User: How does this starting nanobody sit on its target, the septation protein SpoVG from Acetobacteraceae?

Target: MKAPLIERVVVKVIDRDLAFVELRLPGVLLKGMRAHRKSDGSVFLQPPTREGSDGRFWPLYTLQPGIAEAAVRAVRAQWSLADQHGLRGYI

Starting nanobody: QVQLQESGGGLVQAGGSLRLSCVASGRTFSDDNVVWFRQAPGKERKFVAAIDDGQPYYAESVKGRFTISRDNAKNTVHLQMNSLKPEDTAVYYCHSDRMSTTPDYWGKGTQVTVSS

Modelled complex:
Amino acid sequence: MKAPLIERVVVKVIDRDLAFVELRLPGVLLKGMRAHRKSDGSVFLQPPTREGSDGRFWPLYTLQPGIAEAAVRAVRAQWSLADQHGLRGYI
Amino acid sequence: QVQLQESGGGLVQAGGSLRLSCVASGRTFSDDNVVWFRQAPGKERKFVAAIDDGQPYYAESVKGRFTISRDNAKNTVHLQMNSLKPEDTAVYYCHSDRMSTTPDYWGKGTQVTVSS
Repeated sequence: MKAPLIERVVVKVIDRDLAFVELRLPGVLLKGMRAHRKSDGSVFLQPPTREGSDGRFWPLYTLQPGIAEAAVRAVRAQWSLADQHGLRGYI
Repeated sequence: QVQLQESGGGLVQAGGSLRLSCVASGRTFSDDNVVWFRQAPGKERKFVAAIDDGQPYYAESVKGRFTISRDNAKNTVHLQMNSLKPEDTAVYYCHSDRMSTTPDYWGKGTQVTVSS
């Protein structure tokens, strides 16, 4: 079966190195995610976190590597599109 | 109707501190991504700090000097600004966003002026 890994990505680019992200997967909408862009252009995703009783922060969910890789590609594509519109493409 | 109101700006000497507040009416802030931006005259609006469900995130130019925090009981987000520099002079805006769920909102801004 060749169902898509990600049905939709929603990205709001805040600055060159920060964006807010939602991911729609089959049957679920994942909210509260951040994307960060390093100076070399690489992007990593950070799910929402909650502080535990030990003072550490724990992710509310994690993505399987294949889904994570696909999400990064989609976010990078949308960030590139925002860059093409300059400041009007950012929030 | 949702409204955001910033307060706490003013004139301060370099090295001083100010605490900005952003109060929301018309909805609770607890589910919002809240971002502070600033804009100096004749310059582009720039990111300062953000708070969501995770660790706060800061622009490099303010790391270690500014602290963003959320007080859900008062429906308020704060920006504590320490060790202020003349370069921090700007109008500071708060912005509230819930992504695809609702429209985003902007405050009217509060002036911060840091003298030498």

Reply: It lies across the target's strands. Numbering each chain sequentially, CDR3 places Met99 against target Val10, Lys12, Phe20, Val21 and Glu22, and Asp97 in a salt bridge with target Lys12. In CDR2, Asp52 pairs with target Arg34, while framework Phe37 and Phe47 cover target Ile14. All structures and binding effects here are computed, not measured. Each mutant is compared with the reference, the best design so far.

User: Describe the predicted binding consequence of G54L/D104I.

Reply: Decline. In CDR2, Leu54 reaches target Pro48, where glycine had no lasting partner. In CDR3, Ile104 gives up the aspartate's faint contact with target Lys12 and Ile91. Binder Gln55 also loses its backbone hydrogen bond to target Arg34. Neither mutation can be blamed alone, and the starting design stays.

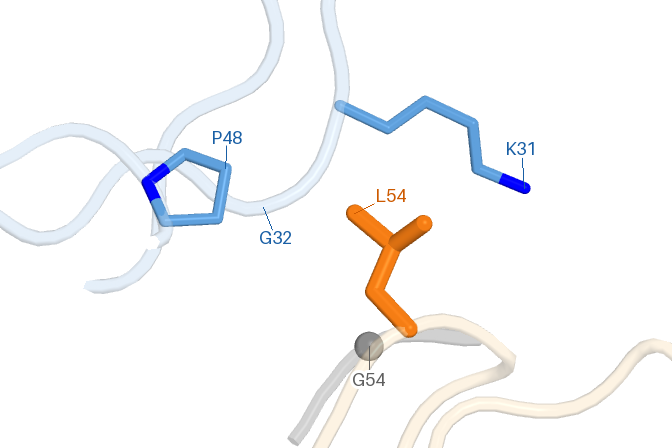
G54L is shown with the old binder overlaid on the new pose, the old residue gray, the new orange, and target Lys31, Gly32 and Pro48 blue. The close-ups each come from a single predicted structure, whose polar contacts are dashed; the text counts only contacts that most of the models share.

User: Is D104S predicted to hold the target more firmly than the reference does?

Reply: No, less firmly. Serine also loses the light contact with target Lys12 and Ile91. Binder Val35 gains target Ile14, but binder Gln55 again lets go of target Arg34, so the cost may be partly indirect. The mutant is set aside.

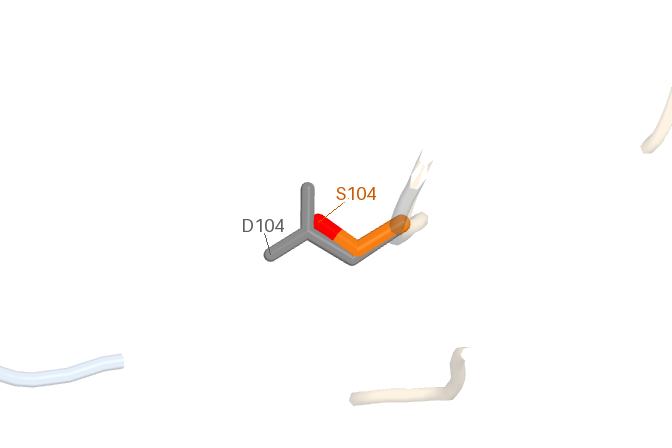
D104S is shown with the old binder overlaid on the new pose and no target residue near enough to draw.

User: What is the net effect on binding of G54A/H95V/D97F?

Reply: A predicted net gain. Phe97 trades the salt bridge with target Lys12 for packing against that lysine and target Ile14, Phe20 and Ile91. Val95 only grazes target Ile91, where histidine rested, and position 54 remains unengaged. An aromatic ring plausibly suits this largely nonpolar patch better than a charge, though the mutations are not separated. All three enter the reference.

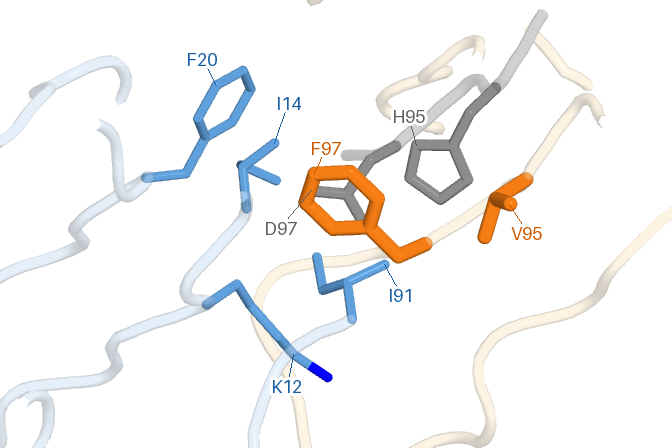
D97F and H95V are shown with target Lys12, Ile14, Phe20 and Ile91.

User: What is expected for binding with N33T/D52M/Y57W?

Reply: Decline. In CDR1, Thr33 keeps target Phe20 and adds a hydrogen bond to target Lys12. Met52 lies against target Phe20 and Gly32, whereas the reference's aspartate only brushes Phe20 and Arg34. Trp57 meets target Phe20 and Arg34, as tyrosine does. However, the pose shifts, and binder Phe97 loses target Phe20 and Ile91 while binder Met99 loses target Val10. That may outweigh the additions, and the reference stands.

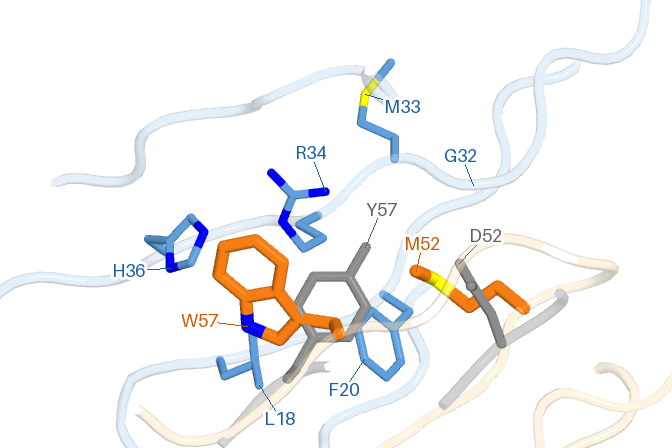
Y57W and D52M are shown with target Leu18, Phe20, Gly32, Met33, Arg34 and His36.

User: I'm curious whether Y57D leaves the target bound more firmly.

Reply: Yes, more firmly, by prediction. Tyrosine at this CDR2 position leans on target Phe20 and Arg34; aspartate contacts target Leu18 and Arg34 and forms a salt bridge with the arginine. Binder Gln55 also regains its backbone hydrogen bond to that residue. Pairing opposite charges is the likely benefit, and Asp57 is carried forward.

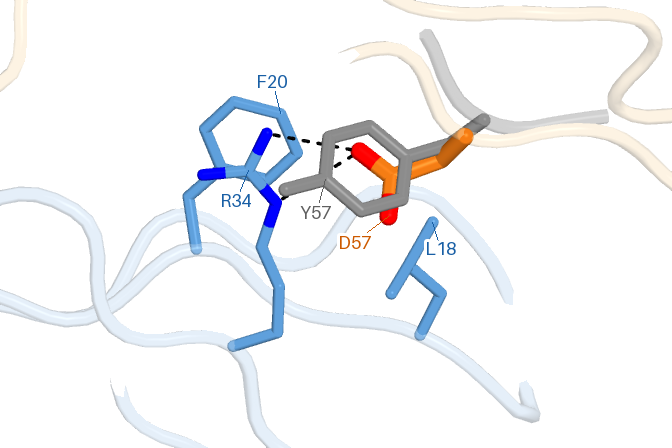
Y57D is shown with target Leu18, Phe20 and Arg34.

User: What does Q55G/P56G do to binding overall?

Reply: A net loss is predicted, so neither is kept. Binder position 55 retains its backbone bond to target Arg34, and position 56 has no stable partner either way. Binder Asp52 and Ala54 even gain contacts, so the interface does not explain the loss. Adjacent glycines might make CDR2 too flexible.

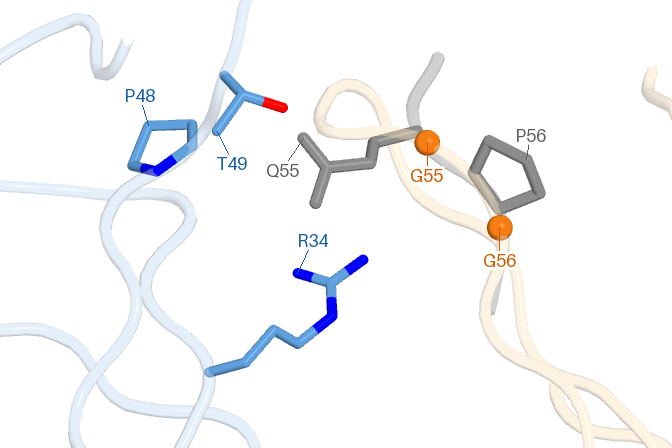
Q55G and P56G are shown with target Arg34, Pro48 and Thr49.

User: Give me a verdict on the modelled binding effect of D57M/V95I.

Reply: Decline. Met57 touches target Leu18, Phe20 and Arg34 but cannot form the aspartate's salt bridge. Ile95 loses valine's slight contact with target Ile91. The missing charge pair is a reasonable suspect, although both positions change together. The reference keeps Asp57 and Val95.

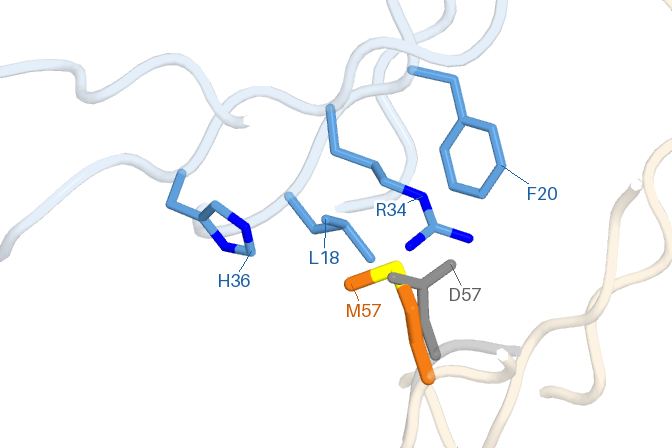
D57M is shown with target Leu18, Phe20, Arg34 and His36.

User: Does Q55G alone give a firmer hold than the reference?

Reply: No, a weaker one is predicted, and Gln55 stays. Its backbone bond to target Arg34 survives with glycine, and binder Ala54 gains target Gly32 and Pro48. However, binder Asp57 loses its packing against target Arg34, and binder Phe47 loses target Asp15. The glutamine may help position its neighbors in this design.

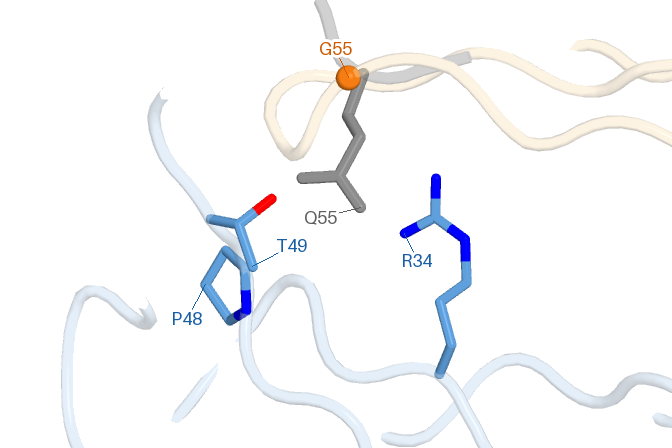
Q55G is shown with target Arg34, Pro48 and Thr49.

User: What is the net result for binding of P103D?

Reply: No net effect is predicted. Neither proline nor aspartate at this CDR3 position engages the target. Binder Arg98 gains a backbone hydrogen bond to target Lys12, while binder Asp104 loses the salt bridge it makes to that lysine in the reference. These may offset each other, and the mutation is not adopted.

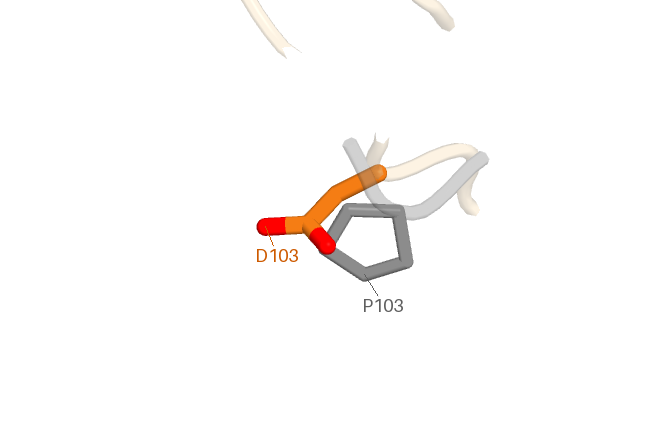
P103D is shown with no target residue close enough to draw.

User: Sum up the predicted binding change for D52N/D104G.

Reply: Decline. Asn52 reduces a salt bridge with target Arg34 to a neutral hydrogen bond. Gly104 gives up the salt bridge with target Lys12 and only skims target Ile91, whose backbone also loses its bond to binder Arg45. Weaker charge pairing could account for this, but the cost cannot be divided between the mutations. Both are dropped.

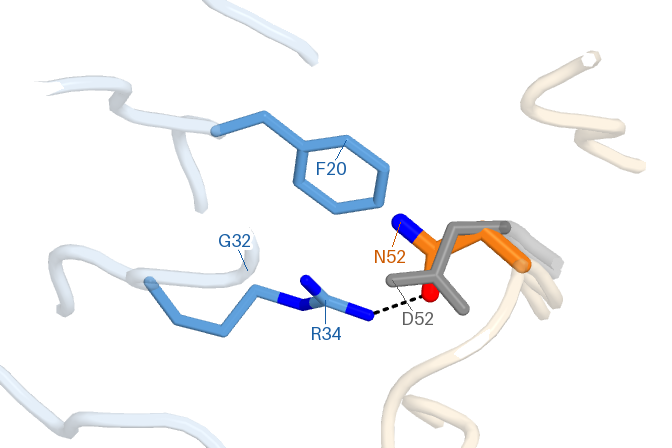
D52N is shown with target Phe20, Gly32 and Arg34.

User: Would T28S/T101S/P103D bind the target more firmly?

Reply: No, about as firmly in the predictions. Binder positions 28, in CDR1, and 103 stay out of the interface. Ser101 makes a backbone hydrogen bond to target Lys12 that threonine lacks here, while binder Asp104 again loses its salt bridge. This looks like another even exchange, and the reference is unchanged.

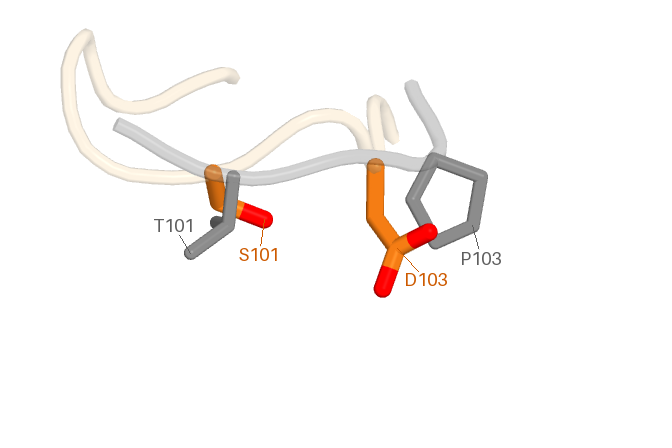
T101S and P103D are shown with no target residue within drawing distance.

User: Where does binding end up, on balance, with A50L/D52N?

Reply: At a large predicted net loss. In CDR2, Leu50 adds target Leu18 to alanine's contact with target Phe20, and Asn52 again replaces the salt bridge to target Arg34 with a hydrogen bond. Binder Asp57 loses its packing against target Leu18 and Arg34. Leucine may crowd that neighbor while asparagine weakens the charge pairing, though neither is tested alone. The mutant is discarded.

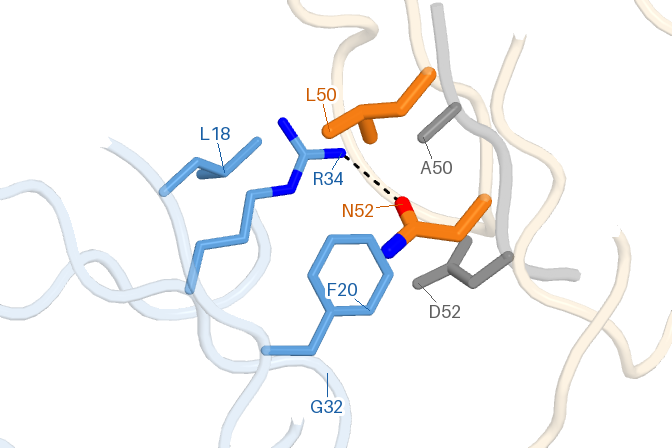
D52N and A50L are shown with target Leu18, Phe20, Gly32 and Arg34.

User: Which word describes the computed binding consequence of N33V/D104S?

Reply: Improvement. Val33 rests on target Phe20 as asparagine does, but offers the ring a nonpolar surface. Ser104 exchanges the salt bridge with target Lys12 for contact with target Ile91. Binder Ala54 also gains target Pro48, and binder Gln55 a hydrogen bond to target Thr49. D104S alone is unfavorable in the starting design, so either valine drives the gain or serine benefits from its changed surroundings. Both join the reference.

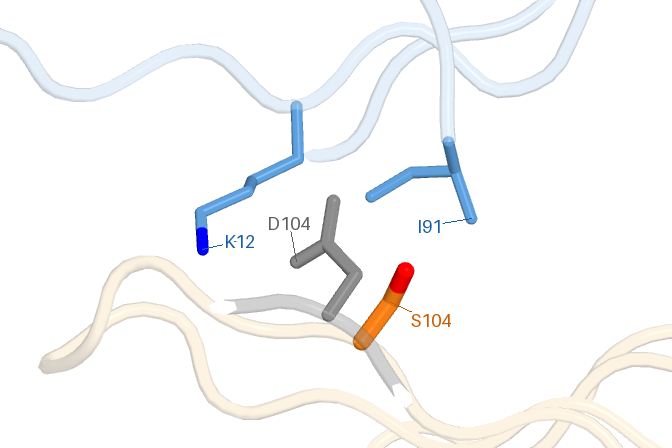
D104S is shown with target Lys12 and Ile91.

User: Is the target held more firmly with F97L/M99L?

Reply: No, less firmly, as modelled. Leu99 preserves methionine's partners, but Leu97 keeps only target Ile91, losing Lys12, Ile14 and Phe20. That points toward position 97 without isolating it: leucine is hydrophobic too, but seems too small to span the patch. Phe97 and Met99 remain.

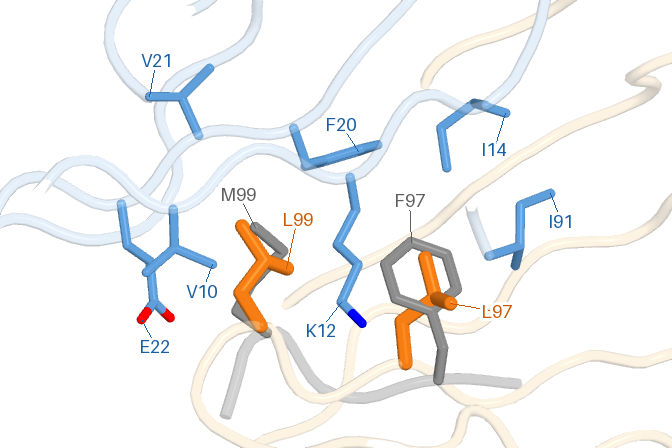
M99L and F97L are shown with target Val10, Lys12, Ile14, Phe20, Val21, Glu22 and Ile91.

User: What net change in binding comes with D57E?

Reply: Essentially none is predicted. Glutamate keeps the packing and salt bridge with target Arg34 and also reaches target Leu18. Alongside the tyrosine and methionine results, this suggests that charge matters more than length here. Asp57 stays.

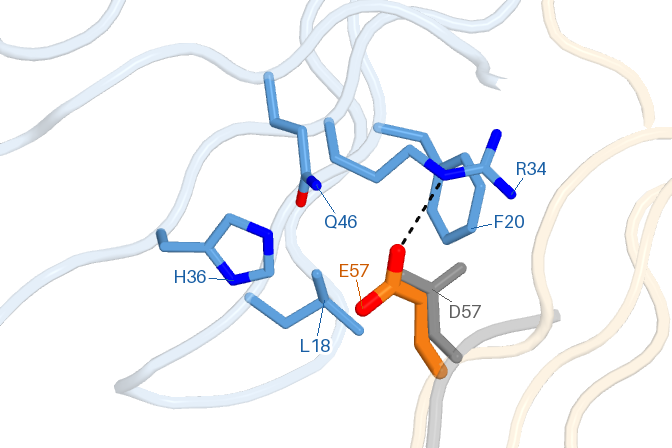
D57E is shown with target Leu18, Phe20, Arg34, His36 and Gln46.

User: What is the predicted binding effect of Q55G in the current reference?

Reply: None. Glycine keeps the backbone bond to target Arg34 but loses glutamine's hydrogen bonds with target Thr49, while binder Ala54 gains target Gly32. The contacts do not make clear why the mutation is tolerated now and costly earlier. The reference retains Gln55.

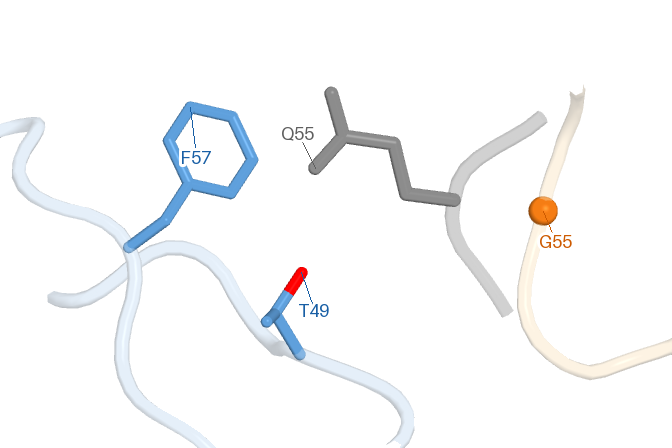
Q55G is shown with target Thr49 and Phe57.

User: Does D53Q/T102Y leave the target more firmly bound?

Reply: No, the expected hold is about the same. In CDR2, Gln53 loses the aspartate's backbone hydrogen bond to target Arg50. In CDR3, Tyr102 only grazes target Lys12, like threonine. Both positions appear peripheral, and neither mutation is kept.

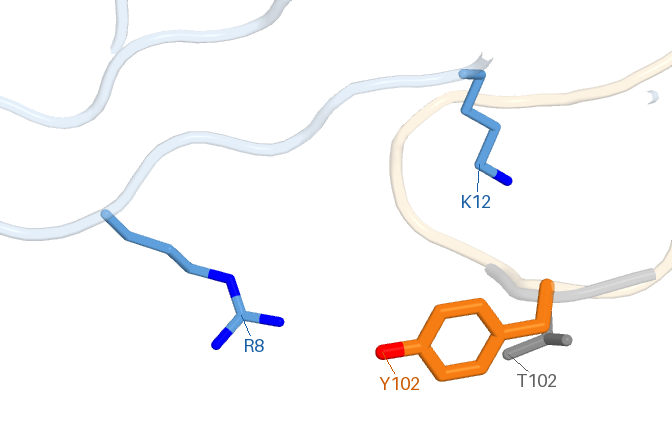
T102Y is shown with target Arg8 and Lys12.

User: Which design comes out best overall?

Reply: The one carrying N33V/G54A/Y57D/H95V/D97F/D104S. It is predicted to bind far better than the start, with a confidently modelled interface.

Its sequence: QVQLQESGGGLVQAGGSLRLSCVASGRTFSDDVVVWFRQAPGKERKFVAAIDDAQPDYAESVKGRFTISRDNAKNTVHLQMNSLKPEDTAVYYCVSFRMSTTPSYWGKGTQVTVSS

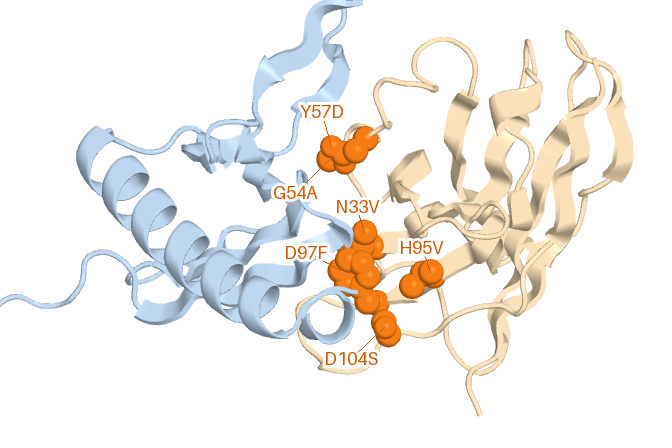
The whole final complex is shown with the target pale blue, the binder pale orange and the side chains that differ from the start as orange spheres.

User: What does this target want from a binder?

Reply: The predictions favor nonpolar cover over the target's strands, with negative charge beside its Arg34. For the cover, they favor an aromatic ring at binder position 97, spanning target Lys12, Ile14, Phe20 and Ile91, and a long hydrophobic side chain such as Met99 nearby. Small nonpolar binder residues, Val33 and Ala50, meet target Phe20. Framework Phe37 and Phe47 cover target Ile14, and framework Arg45 bonds to the backbone of target Ile91, though these three are never varied.

At target Arg34, the predictions favor Asp52 and either aspartate or glutamate at binder position 57, the preference best supported by single mutations. Binder Gln55 adds hydrogen bonds to target Arg34 and Thr49, but its value, and perhaps that of Ser104, depends on the surrounding design.

They disfavor designs that neutralize binder position 52 or 57, enlarge 50, shrink 97 or put glycine at both 55 and 56, although much of that evidence comes from combined mutations. Extra contacts appear to offer little when they disturb the central packing or the charge pairs.